The target was the Rop family plasmid primer RNA-binding protein from Enterobacteriaceae.

Target sequence: MTRQESAALNMAKFIRAQTLLLLERLEQMDLDEAAGCCEHLHYQAEALYAMLNAQIGEENACKSVNGCAIQCAAVRRGRGVGA

Starting antibody Fv, numbered sequentially along each chain: VH: QVQLVQSGAEVKKPGASVKVSCKASGYTFTTYGLSWVRQAPGQGLEWMGVIRKDGSPKYAQKLQGRVTMTTDTSTSTAYMELRSLRSDDTAVYYCARLRVYYENVWGQGTTVTVSS VL: DIQMTQSPSSLSASVGDRVTITCRASEDIPFRLSWYQQKPGKAPKLLIYAAEILRTGVPSRFSGSGSGTDFTLTISSLQPEDFATYYCQQLYPPYTFGQGTKLEIK

Predicted starting complex, target first:
């Protein structure tokens, strides 16, 4: 994994975590509408991290196998969250 | 203050049904889902299901067909009905407010005893 | 359904000890894992969510780590009020709990 790939993953993970921290704070302030908006933002941050992690993982797996066909399109999907 | 207040203890016979209520206050009821979790005496926590904020339920596979979860938004109250009760349904039943990845507010619990 | 297996089932420790409780999922659950503390006759109390985020108001001696299938709750310096039963819960529907770990005073 390259330095740029590692940095992007760490940034995406940080954003995912920060949206959860903000969400908890908004709940404590009784700002339900903003909290709803923040919850949506968090789901997008989660999806971004999952997509980025899968794309980097597929790329690295192809490089590691030597002679890997260009079939690095599979994306592992997380399960949805109901609430 | 966010609170979930549950209905009182129930004693039931096998084959009967029970309906537990959970009244929410201190927040906008329609912005959260509610989970139901039970705990048999001396046992661990068992997730029963969730009623999502859009009113759609999801139930644990073990309870599918015997449980119904509903809400009444006009009274900010959630309901869990468990039918065809058996002695192994004896438990404390909790409602809990679902936030993204956790139940962050819990009701006080409702003891349901099923005995012949 | 995703099965959650906690280790150990029970644990005896002294005040001041470092305690580690583990939770293993039967399939990948990238990070949506919560830890709860429950005392007798009380509802569970949320400690940690998203595997590693400490809930506001929870003492900093509690920490969480892990991803995928293996997750850990750590109490860095055990206090008298920490003797309780601890549960993990995975938050991919259906939201299954681990069987619990009873932490007792030695």
């Amino acid at each position: 994994m390259t330095r740029q790939e590692s940095a992007a993953l760490n940034m995406a993970k940080f954003i995912r975590a920060q949206t959860l921290l903000l969400l908890e704070r908004l709940e404590q302030m009784d700002l339900d509408e903003a909290a709803g908006c923040c919850e949506h933002l968090h789901y997008q941050a989660e999806a971004l991290y999952a997509m980025l992690n899968a794309q980097i993982g597929e790329e690295n797996a192809c490089k590691s196998v030597n002679g890997c066909a260009i079939q690095c399109a599979a994306v592992r999907r997380g399960r949805g969250v109901g609430a | 203050q966010v609170q979930l207040v549950q209905s009182g203890a129930e004693v039931k016979k096998p084959g009967a049904s029970v309906k537990v209520s959970c009244k929410a206050s201190g927040y906008t009821f329609t912005t959260y889902g509610l989970s139901w979790v039970r705990q048999a005496p001396g046992q661990g926590l068992e997730w029963m299901g969730v009623i999502r904020k859009d009113g759609s339920p999801k139930y644990a596979q073990k309870l599918q067909g015997r449980v119904t979860m509903t809400t009444d938004t006009s009274t900010s109250t959630a309901y869990m009905e468990l039918r065809s009760l058996r002695s192994d349904d004896t438990a404390v039943y909790y409602c809990a407010r679902l936030r993204v990845y956790y139940e962050n507010v819990w009701g006080q619990g409702t003891t349901v005893t099923v005995s012949s | 359904d995703i099965q959650m297996t906690q280790s150990p089932s029970s644990l005896s420790a002294s005040v001041g000890d470092r305690v580690t409780i583990t939770c293993r999922a039967s399939e990948d659950i990238p990070f949506r894992l919560s830890w709860y503390q429950q005392k007798p006759g009380k509802a569970p109390k949320l400690l940690i969510y998203a595997a590693e985020i400490l809930r506001t108001g929870v003492p900093s001696r509690f920490s969480g780590s892990g991803s995928g299938t293996d997750f850990t709750l750590t109490i860095s310096s055990l206090q008298p009020e920490d003797f309780a039963t601890y549960y993990c819960q995975q938050l991919y529907p259906p939201y299954t709990f681990g069987q619990g770990t009873k932490l007792e005073i030695k």

All structures and binding outcomes described here came from computation, and none was measured in an experiment.

## Candidate 1

The first swap, L:Tyr49 to Phe, was predicted to diminish binding (L: and H: mark the antibody's light and heavy chains; target residues have no prefix). It removed a hydroxyl from a framework residue while keeping the aromatic ring. Neither design could be placed reliably on the target, so no contact explained the loss. The starting design remained the incumbent, the best design so far.

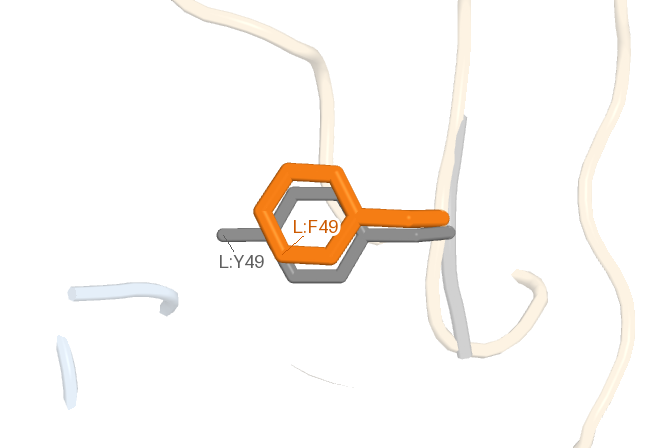
L:Tyr49 to Phe, with the old side chain gray and the new one orange; target residues, blue in close-ups, are too distant to appear here. Each close-up shows one of several predicted models, with close polar atoms joined by dashes; the text goes by what most predictions agree on, which may be fewer bonds.

## Candidate 2

Predicted affinity increased with H:Arg52 to Gly in CDR-H2. The antibody now adopted a well-defined position on the target, although the glycine made no lasting contact itself. Removing a long, charged side chain may have helped indirectly, by giving the neighboring loops room to settle. This candidate became the incumbent.

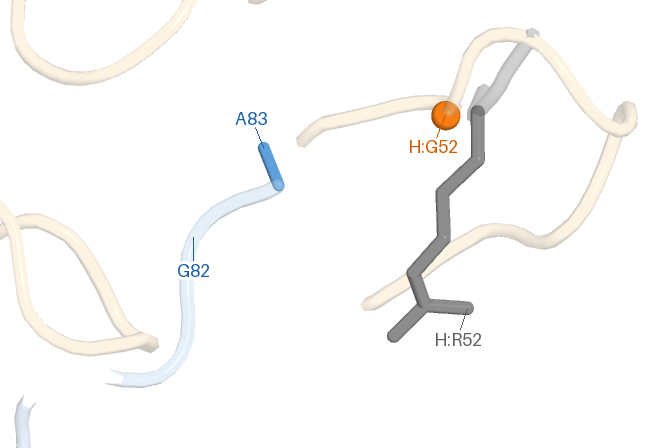
H:Arg52 to Gly, with target residues Gly82 and Ala83.

## Candidate 3

H:Tyr102 to Arg, in CDR-H3, brought a large predicted loss. The tyrosine had formed a hydrogen bond with Glu27, whereas the variant had no dependable binding geometry. Arginine would seem a natural partner for glutamate, but complementary charge was evidently not enough in this background. The swap was dropped.

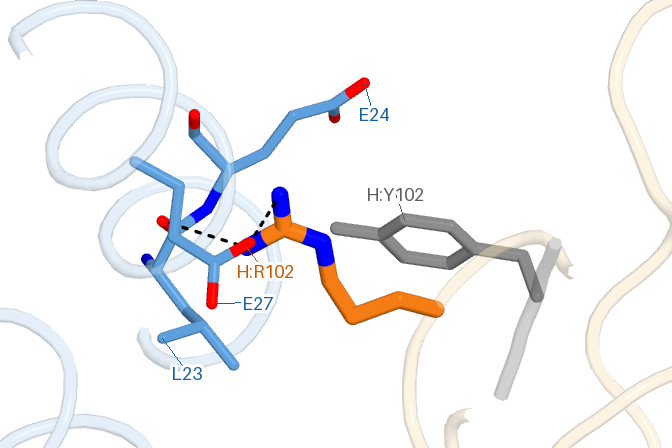
H:Tyr102 to Arg, with target residues Leu23, Glu24 and Glu27.

## Candidate 4

Together, L:Arg32 to Lys in CDR-L1 and L:Tyr92 to Ser in CDR-L3 left predicted affinity about the same. Lysine preserved the positive charge and the salt bridge to Glu46. L:Tyr92 had only grazed that glutamate, so probably little was sacrificed when serine made no persistent contact. L:Phe31 also stopped packing against His42. Neither swap was kept.

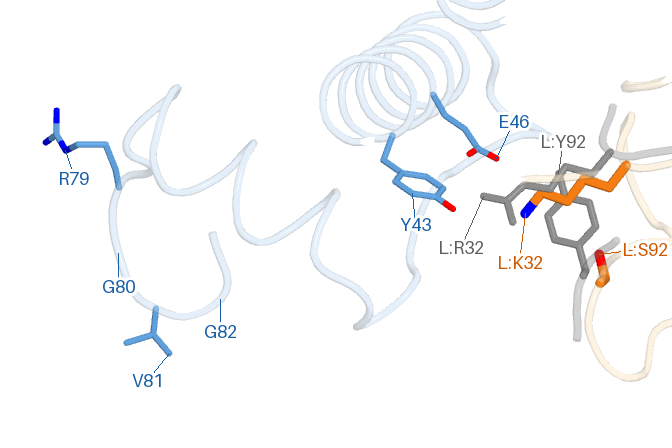
L:Arg32 to Lys and L:Tyr92 to Ser, with target residues including Tyr43, Glu46 and Arg79.

## Candidate 5

The predicted effect of L:Phe31 to Tyr, in CDR-L1, was neutral. Phenylalanine had rested against Arg16, His42 and Glu46. Tyrosine retained the packing with Arg16 and formed a hydrogen bond to Glu46, so the new polar contact may simply have offset the lost packing. The incumbent stood.

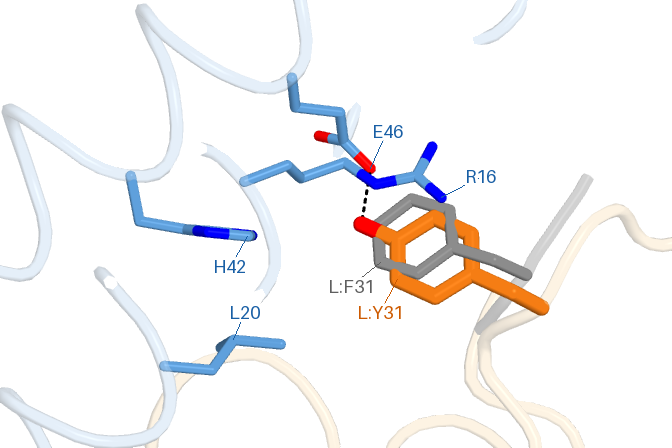
L:Phe31 to Tyr, with target residues Arg16, Leu20, His42 and Glu46.

## Candidate 6

L:Ile53 to Leu, in CDR-L2, was predicted to boost binding. Both side chains lay against Ala17, Leu20 and Leu21, a hydrophobic patch on a target helix. Since the partners were unchanged, the contacts alone did not explain the gain. Leucine branches farther from the backbone and may have fitted the patch more comfortably. It joined H:Gly52 in the new incumbent.

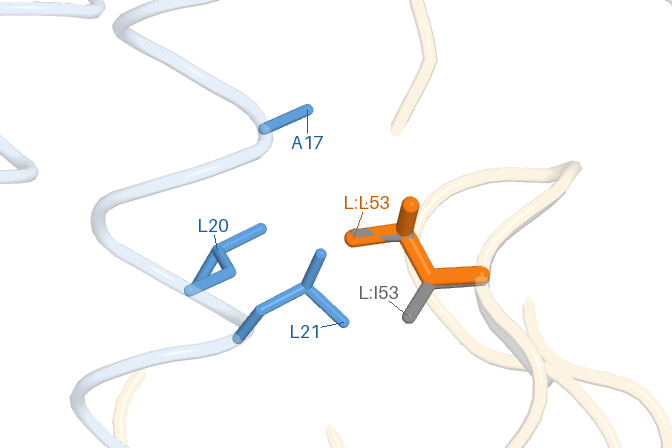
L:Ile53 to Leu, with target residues Ala17, Leu20 and Leu21.

## Candidate 7

Combining H:Pro57 to Thr, H:Val100 to Ala and L:Phe31 to Tyr made no appreciable difference to predicted binding. Neither residue at H:57, in CDR-H2, engaged the target. In CDR-H3, valine's packing against Leu20, Leu23 and Glu39 gave way to a backbone hydrogen bond from alanine to Glu39, and neighboring H:Tyr101 gained contact with Tyr43.

L:Tyr31 kept the phenylalanine's packing and added hydrogen bonds to His42 and Glu46. Gains and losses may have cancelled, and none of the swaps was carried forward.

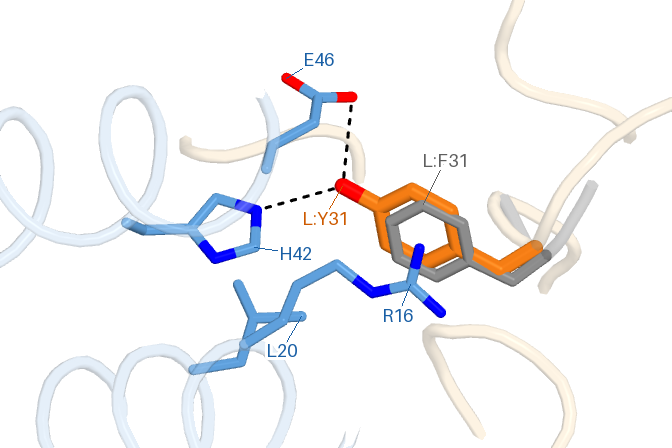
The L:Phe31 to Tyr swap of this candidate, with target residues Arg16, Leu20, His42 and Glu46.

## Candidate 8

Pairing H:Tyr102 to Arg with L:Phe31 to Tyr sharply decreased predicted affinity. In the incumbent, H:Tyr102 bonded to Glu27 and L:Phe31 lay against Arg16, His42 and Glu46, but the variant could not be positioned with confidence. The resemblance to candidate 3 pointed toward the arginine, for which L:Tyr31 did not compensate. The pair was discarded.

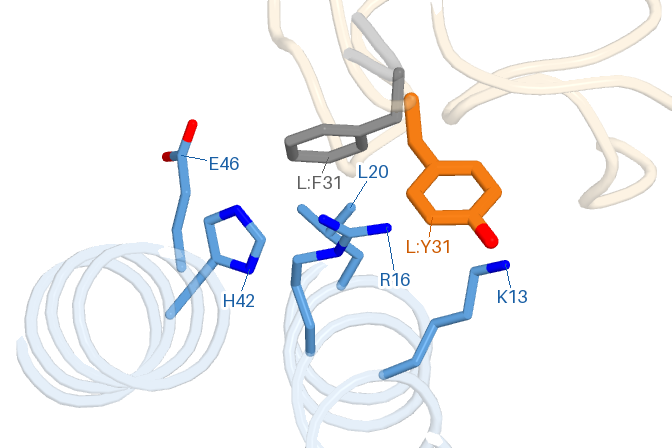
L:Phe31 to Tyr, overlaid on the incumbent's pose, with target residues including Lys13, Arg16, His42 and Glu46.

## Candidate 9

L:Phe31 to Tyr was tried alone again, now in the presence of L:Leu53, and predicted affinity held roughly steady. The ring still packed against Arg16 and Glu46, and hydrogen bonds formed to His42 and Glu46 while packing with His42 disappeared. A hydroxyl must give up water to bond at an interface, which may explain the lack of net benefit. The incumbent was retained.

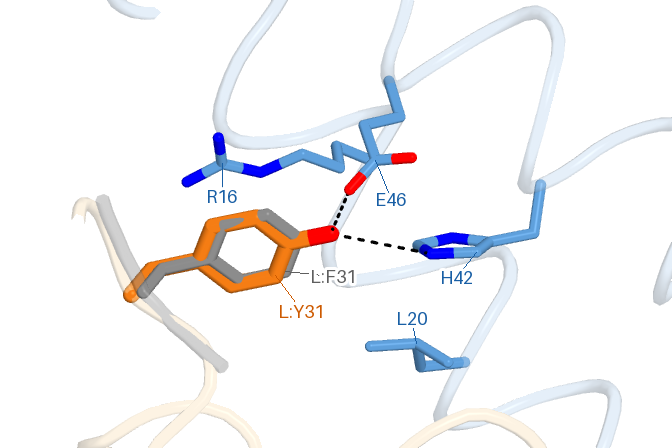
L:Phe31 to Tyr among target residues Arg16, Leu20, His42 and Glu46.

## Candidate 10

Repeating H:Tyr102 to Arg alone on this incumbent had a strongly negative predicted effect. Once more, a complex with a hydrogen bond to Glu27 was replaced by one too uncertain to interpret. L:Leu53 had therefore not made the antibody tolerant of this swap, and the tyrosine stayed.

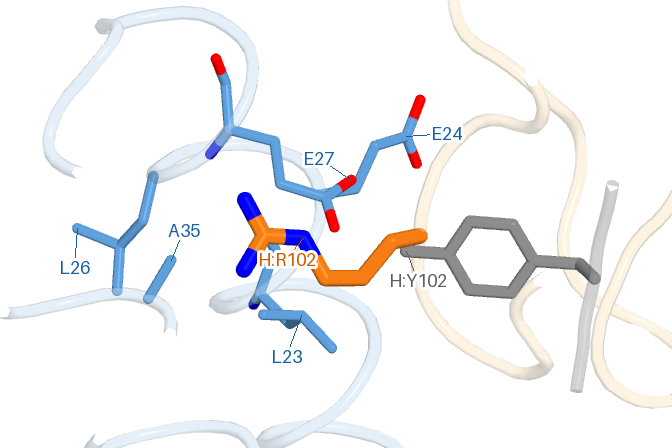
H:Tyr102 to Arg, overlaid on the incumbent's pose, with target residues including Leu23, Glu27 and Ala35.

## Candidate 11

A predicted loss followed L:Leu54 to Tyr in CDR-L2. Both residues merely brushed Glu24, and adjacent L:Arg55 actually gained a salt bridge to it. The contacts did not account for the result, although the bulkier ring might have been awkward for the loop to accommodate. Leucine was kept.

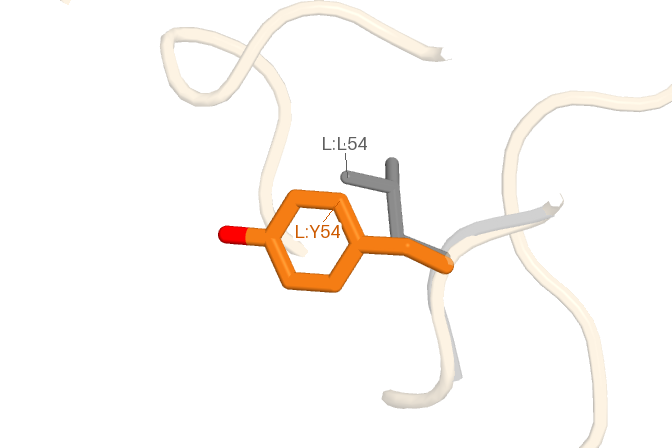
L:Leu54 to Tyr, with no target residue near enough to be drawn.

## Candidate 12

With H:Tyr102 to His, predicted binding was essentially unchanged. The hydrogen bond to Glu27 vanished, and histidine found no stable partner on the target. That bond thus appeared dispensable, suggesting that the earlier losses arose from difficulty accommodating arginine more than from removing tyrosine. The incumbent remained in place.

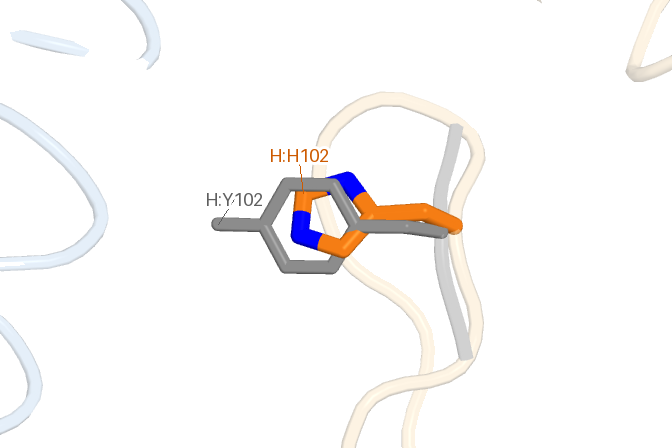
H:Tyr102 to His, with no target residue within drawing range.

## Candidate 13

H:Tyr101 to Val in CDR-H3, combined with L:Leu53 to Ile, was predicted to diminish binding greatly. H:Tyr101 had packed against Leu20 and His42 and hydrogen-bonded to the latter, while L:Leu53 had covered Ala17, Leu20 and Leu21. The variant had no reliable placement and was set aside.

Reversing candidate 6 presumably cost something, but candidate 2 had held a defined pose with L:Ile53. This implicated the replacement of H:Tyr101, whose reach and hydroxyl a valine could not supply.

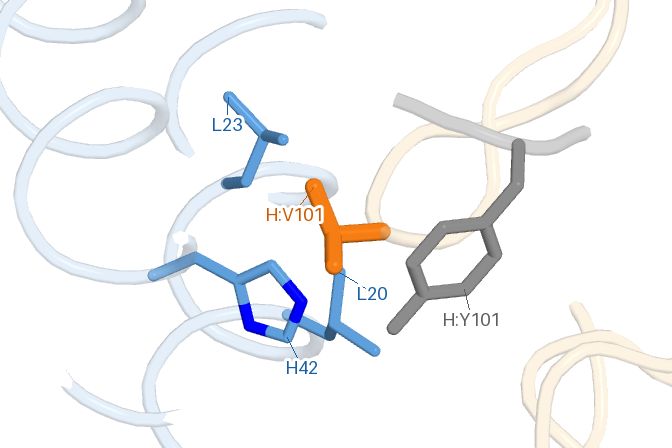
H:Tyr101 to Val, overlaid on the incumbent's pose, with target residues Leu20, Leu23 and His42.

## Candidate 14

On its own, L:Arg32 to Lys gave neither a predicted gain nor a loss. As in candidate 4, the salt bridge to Glu46 survived and L:Phe31 lost its packing against His42. Either positive side chain seemed adequate opposite this glutamate, and the incumbent kept its arginine.

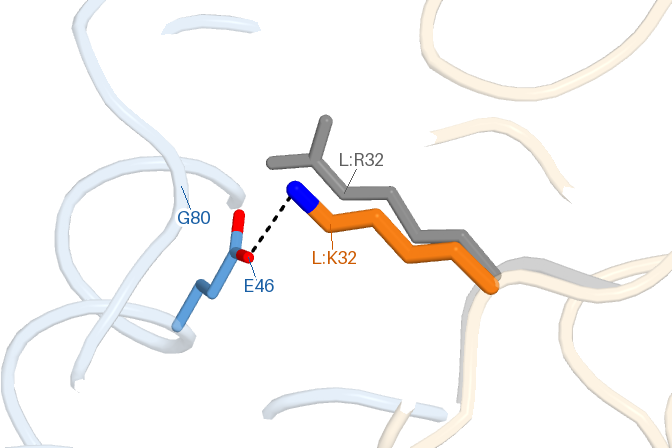
L:Arg32 to Lys, with target residues Glu46 and Gly80.

## Candidate 15

When L:Tyr49 to Phe was repeated on the incumbent, predicted affinity decreased. This time the contacts could be compared: both rings packed against Leu20 and Glu24, but only tyrosine could donate a hydrogen bond to Glu24. The missing hydroxyl was a plausible cause, although contact between L:Phe31 and His42 was also lost. The framework tyrosine was retained.

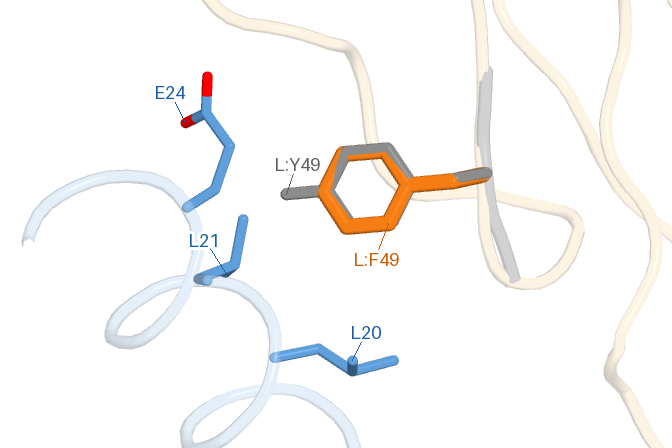
L:Tyr49 to Phe, with target residues Leu20, Leu21 and Glu24.

## Candidate 16

The reversal H:Gly52 to Arg had a negative predicted effect. Neither residue touched the target consistently, yet with arginine present, H:Arg99 no longer packed against Ala35, nor L:Phe31 against His42. This agreed with candidate 2 and supported an indirect role for H:52 in how the loops met the target. Glycine stayed.

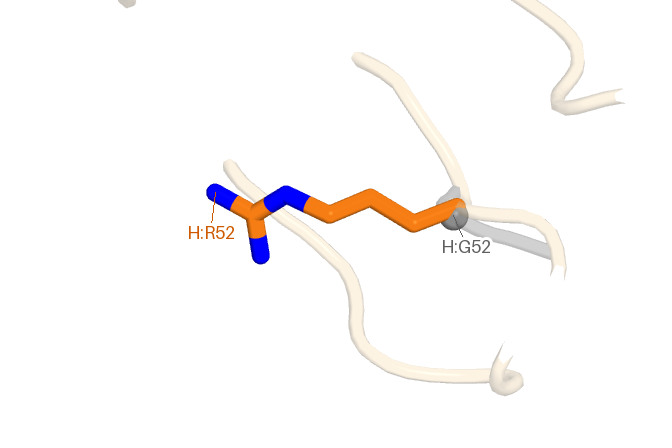
H:Gly52 to Arg, with no target residue close enough to appear.

## Candidate 17

H:Leu34 to Met, H:Tyr102 to Arg and L:Phe31 to Tyr together produced a large predicted gain. The antibody shifted on the target, and H:Arg102 replaced the tyrosine's hydrogen bond to Glu27 with a salt bridge while also lying against Leu23. Arginine can serve both roles because its charged tip sits on a hydrocarbon stem. L:Tyr31 kept the packing with Arg16 and Glu46, lost that with His42, and hydrogen-bonded to His42 and Glu46.

Elsewhere in CDR-H3, H:Val100 gained packing against His42 and Tyr43, H:Tyr101 exchanged Leu20 for Tyr43, and H:Arg99 lost its packing with Leu23 and Ala35.

The only difference from candidate 8 was H:Met34, a CDR-H1 residue that, like the leucine before it, made no sustained target contact. Its flexible side chain may have altered packing within the antibody so that H:Arg102 could be accommodated. Methionine was never tried alone, so its benefit was established only in this combination. All three swaps passed into the new incumbent.

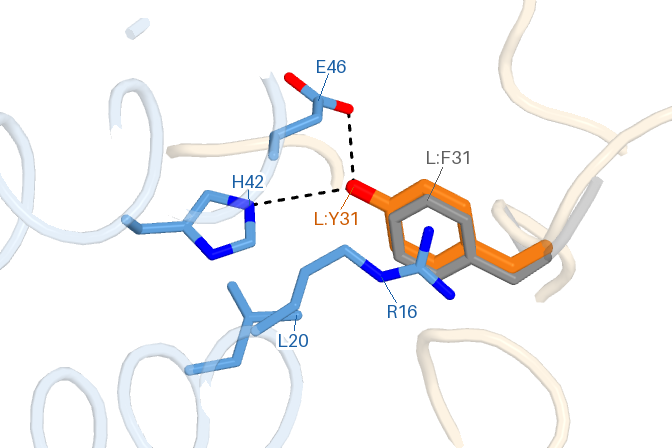
L:Phe31 to Tyr, with the earlier binder overlaid on the new pose beside target residues Arg16, Leu20, His42 and Glu46.

## Candidate 18

H:Val100 to Ala and L:Pro30 to Ser jointly increased predicted affinity. Valine had packed against Leu20, Leu23, Glu39, His42 and Tyr43, whereas alanine made a backbone hydrogen bond to Tyr43. In CDR-L1, serine lightly touched Arg16, where proline had made no regular contact.

New packing also appeared between H:Arg99 and Ala35, H:Tyr101 and Glu46, and L:Tyr31 and His42. A smaller residue in CDR-H3 or a more flexible CDR-L1 could have let these neighbors settle closer, but neither swap was tested alone. Both were kept.

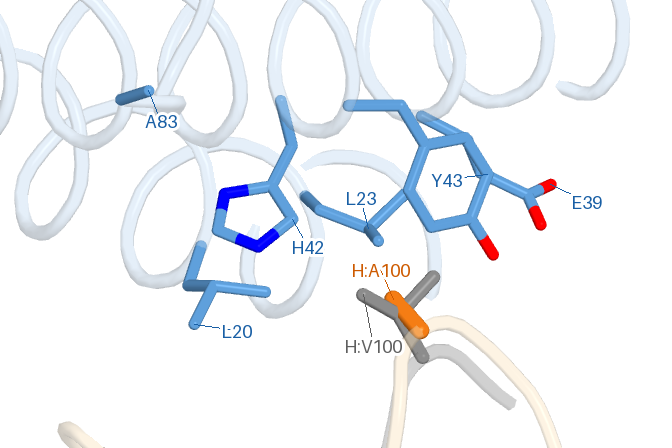
H:Val100 to Ala, with target residues including Leu20, Leu23, Glu39, His42 and Tyr43.

## The final design

Candidate 18 was the best design overall, with a confidently modelled interface and a large predicted gain over the start. It carried H:Leu34 to Met, H:Arg52 to Gly, H:Val100 to Ala, H:Tyr102 to Arg, L:Pro30 to Ser, L:Phe31 to Tyr and L:Ile53 to Leu.

Final sequence: VH: QVQLVQSGAEVKKPGASVKVSCKASGYTFTTYGMSWVRQAPGQGLEWMGVIGKDGSPKYAQKLQGRVTMTTDTSTSTAYMELRSLRSDDTAVYYCARLRAYRENVWGQGTTVTVSS VL: DIQMTQSPSSLSASVGDRVTITCRASEDISYRLSWYQQKPGKAPKLLIYAAELLRTGVPSRFSGSGSGTDFTLTISSLQPEDFATYYCQQLYPPYTFGQGTKLEIK

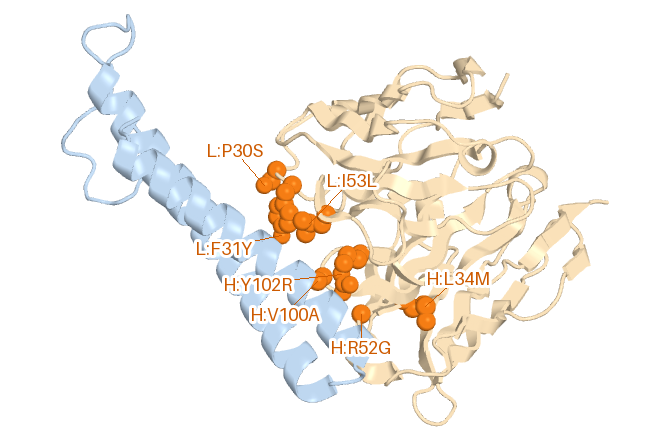
The final complex, with the target pale blue, the binder pale orange and side chains that differ from the start shown as orange spheres.

## What this target wanted

The predictions favored positive side chains facing the glutamates on the target's helices. H:Arg99 bridged to Glu27 and Glu39, H:Arg102 to Glu27, H:Lys53 to Glu39, and L:Arg32 to Glu46, where lysine served about equally well. Hydroxyl-bearing residues surrounded these pairs: L:Tyr49 bonded to Glu24, H:Tyr101 to Glu46, and L:Tyr31 to His42 and Glu46, although tyrosine at L:31 was neutral as a single swap. H:Thr28 bonded to Asp32, H:Tyr32 to Glu27, and L:Thr56 to Glu24 and Gln28, but these three, like H:Arg99 and H:Lys53, were never varied.

Over the hydrophobic patch of Ala17, Leu20 and Leu21, the predictions preferred leucine to isoleucine at L:53. They also favored glycine at H:52, and a small alanine at H:100 when accompanied by L:Ser30. They argued against removing the hydroxyl of L:Tyr49, placing tyrosine at L:54, restoring arginine at H:52 and, probably, replacing H:Tyr101 with valine. Arginine at H:102 was favored only alongside H:Met34 and L:Tyr31; every candidate that introduced it without the methionine suffered a large predicted loss.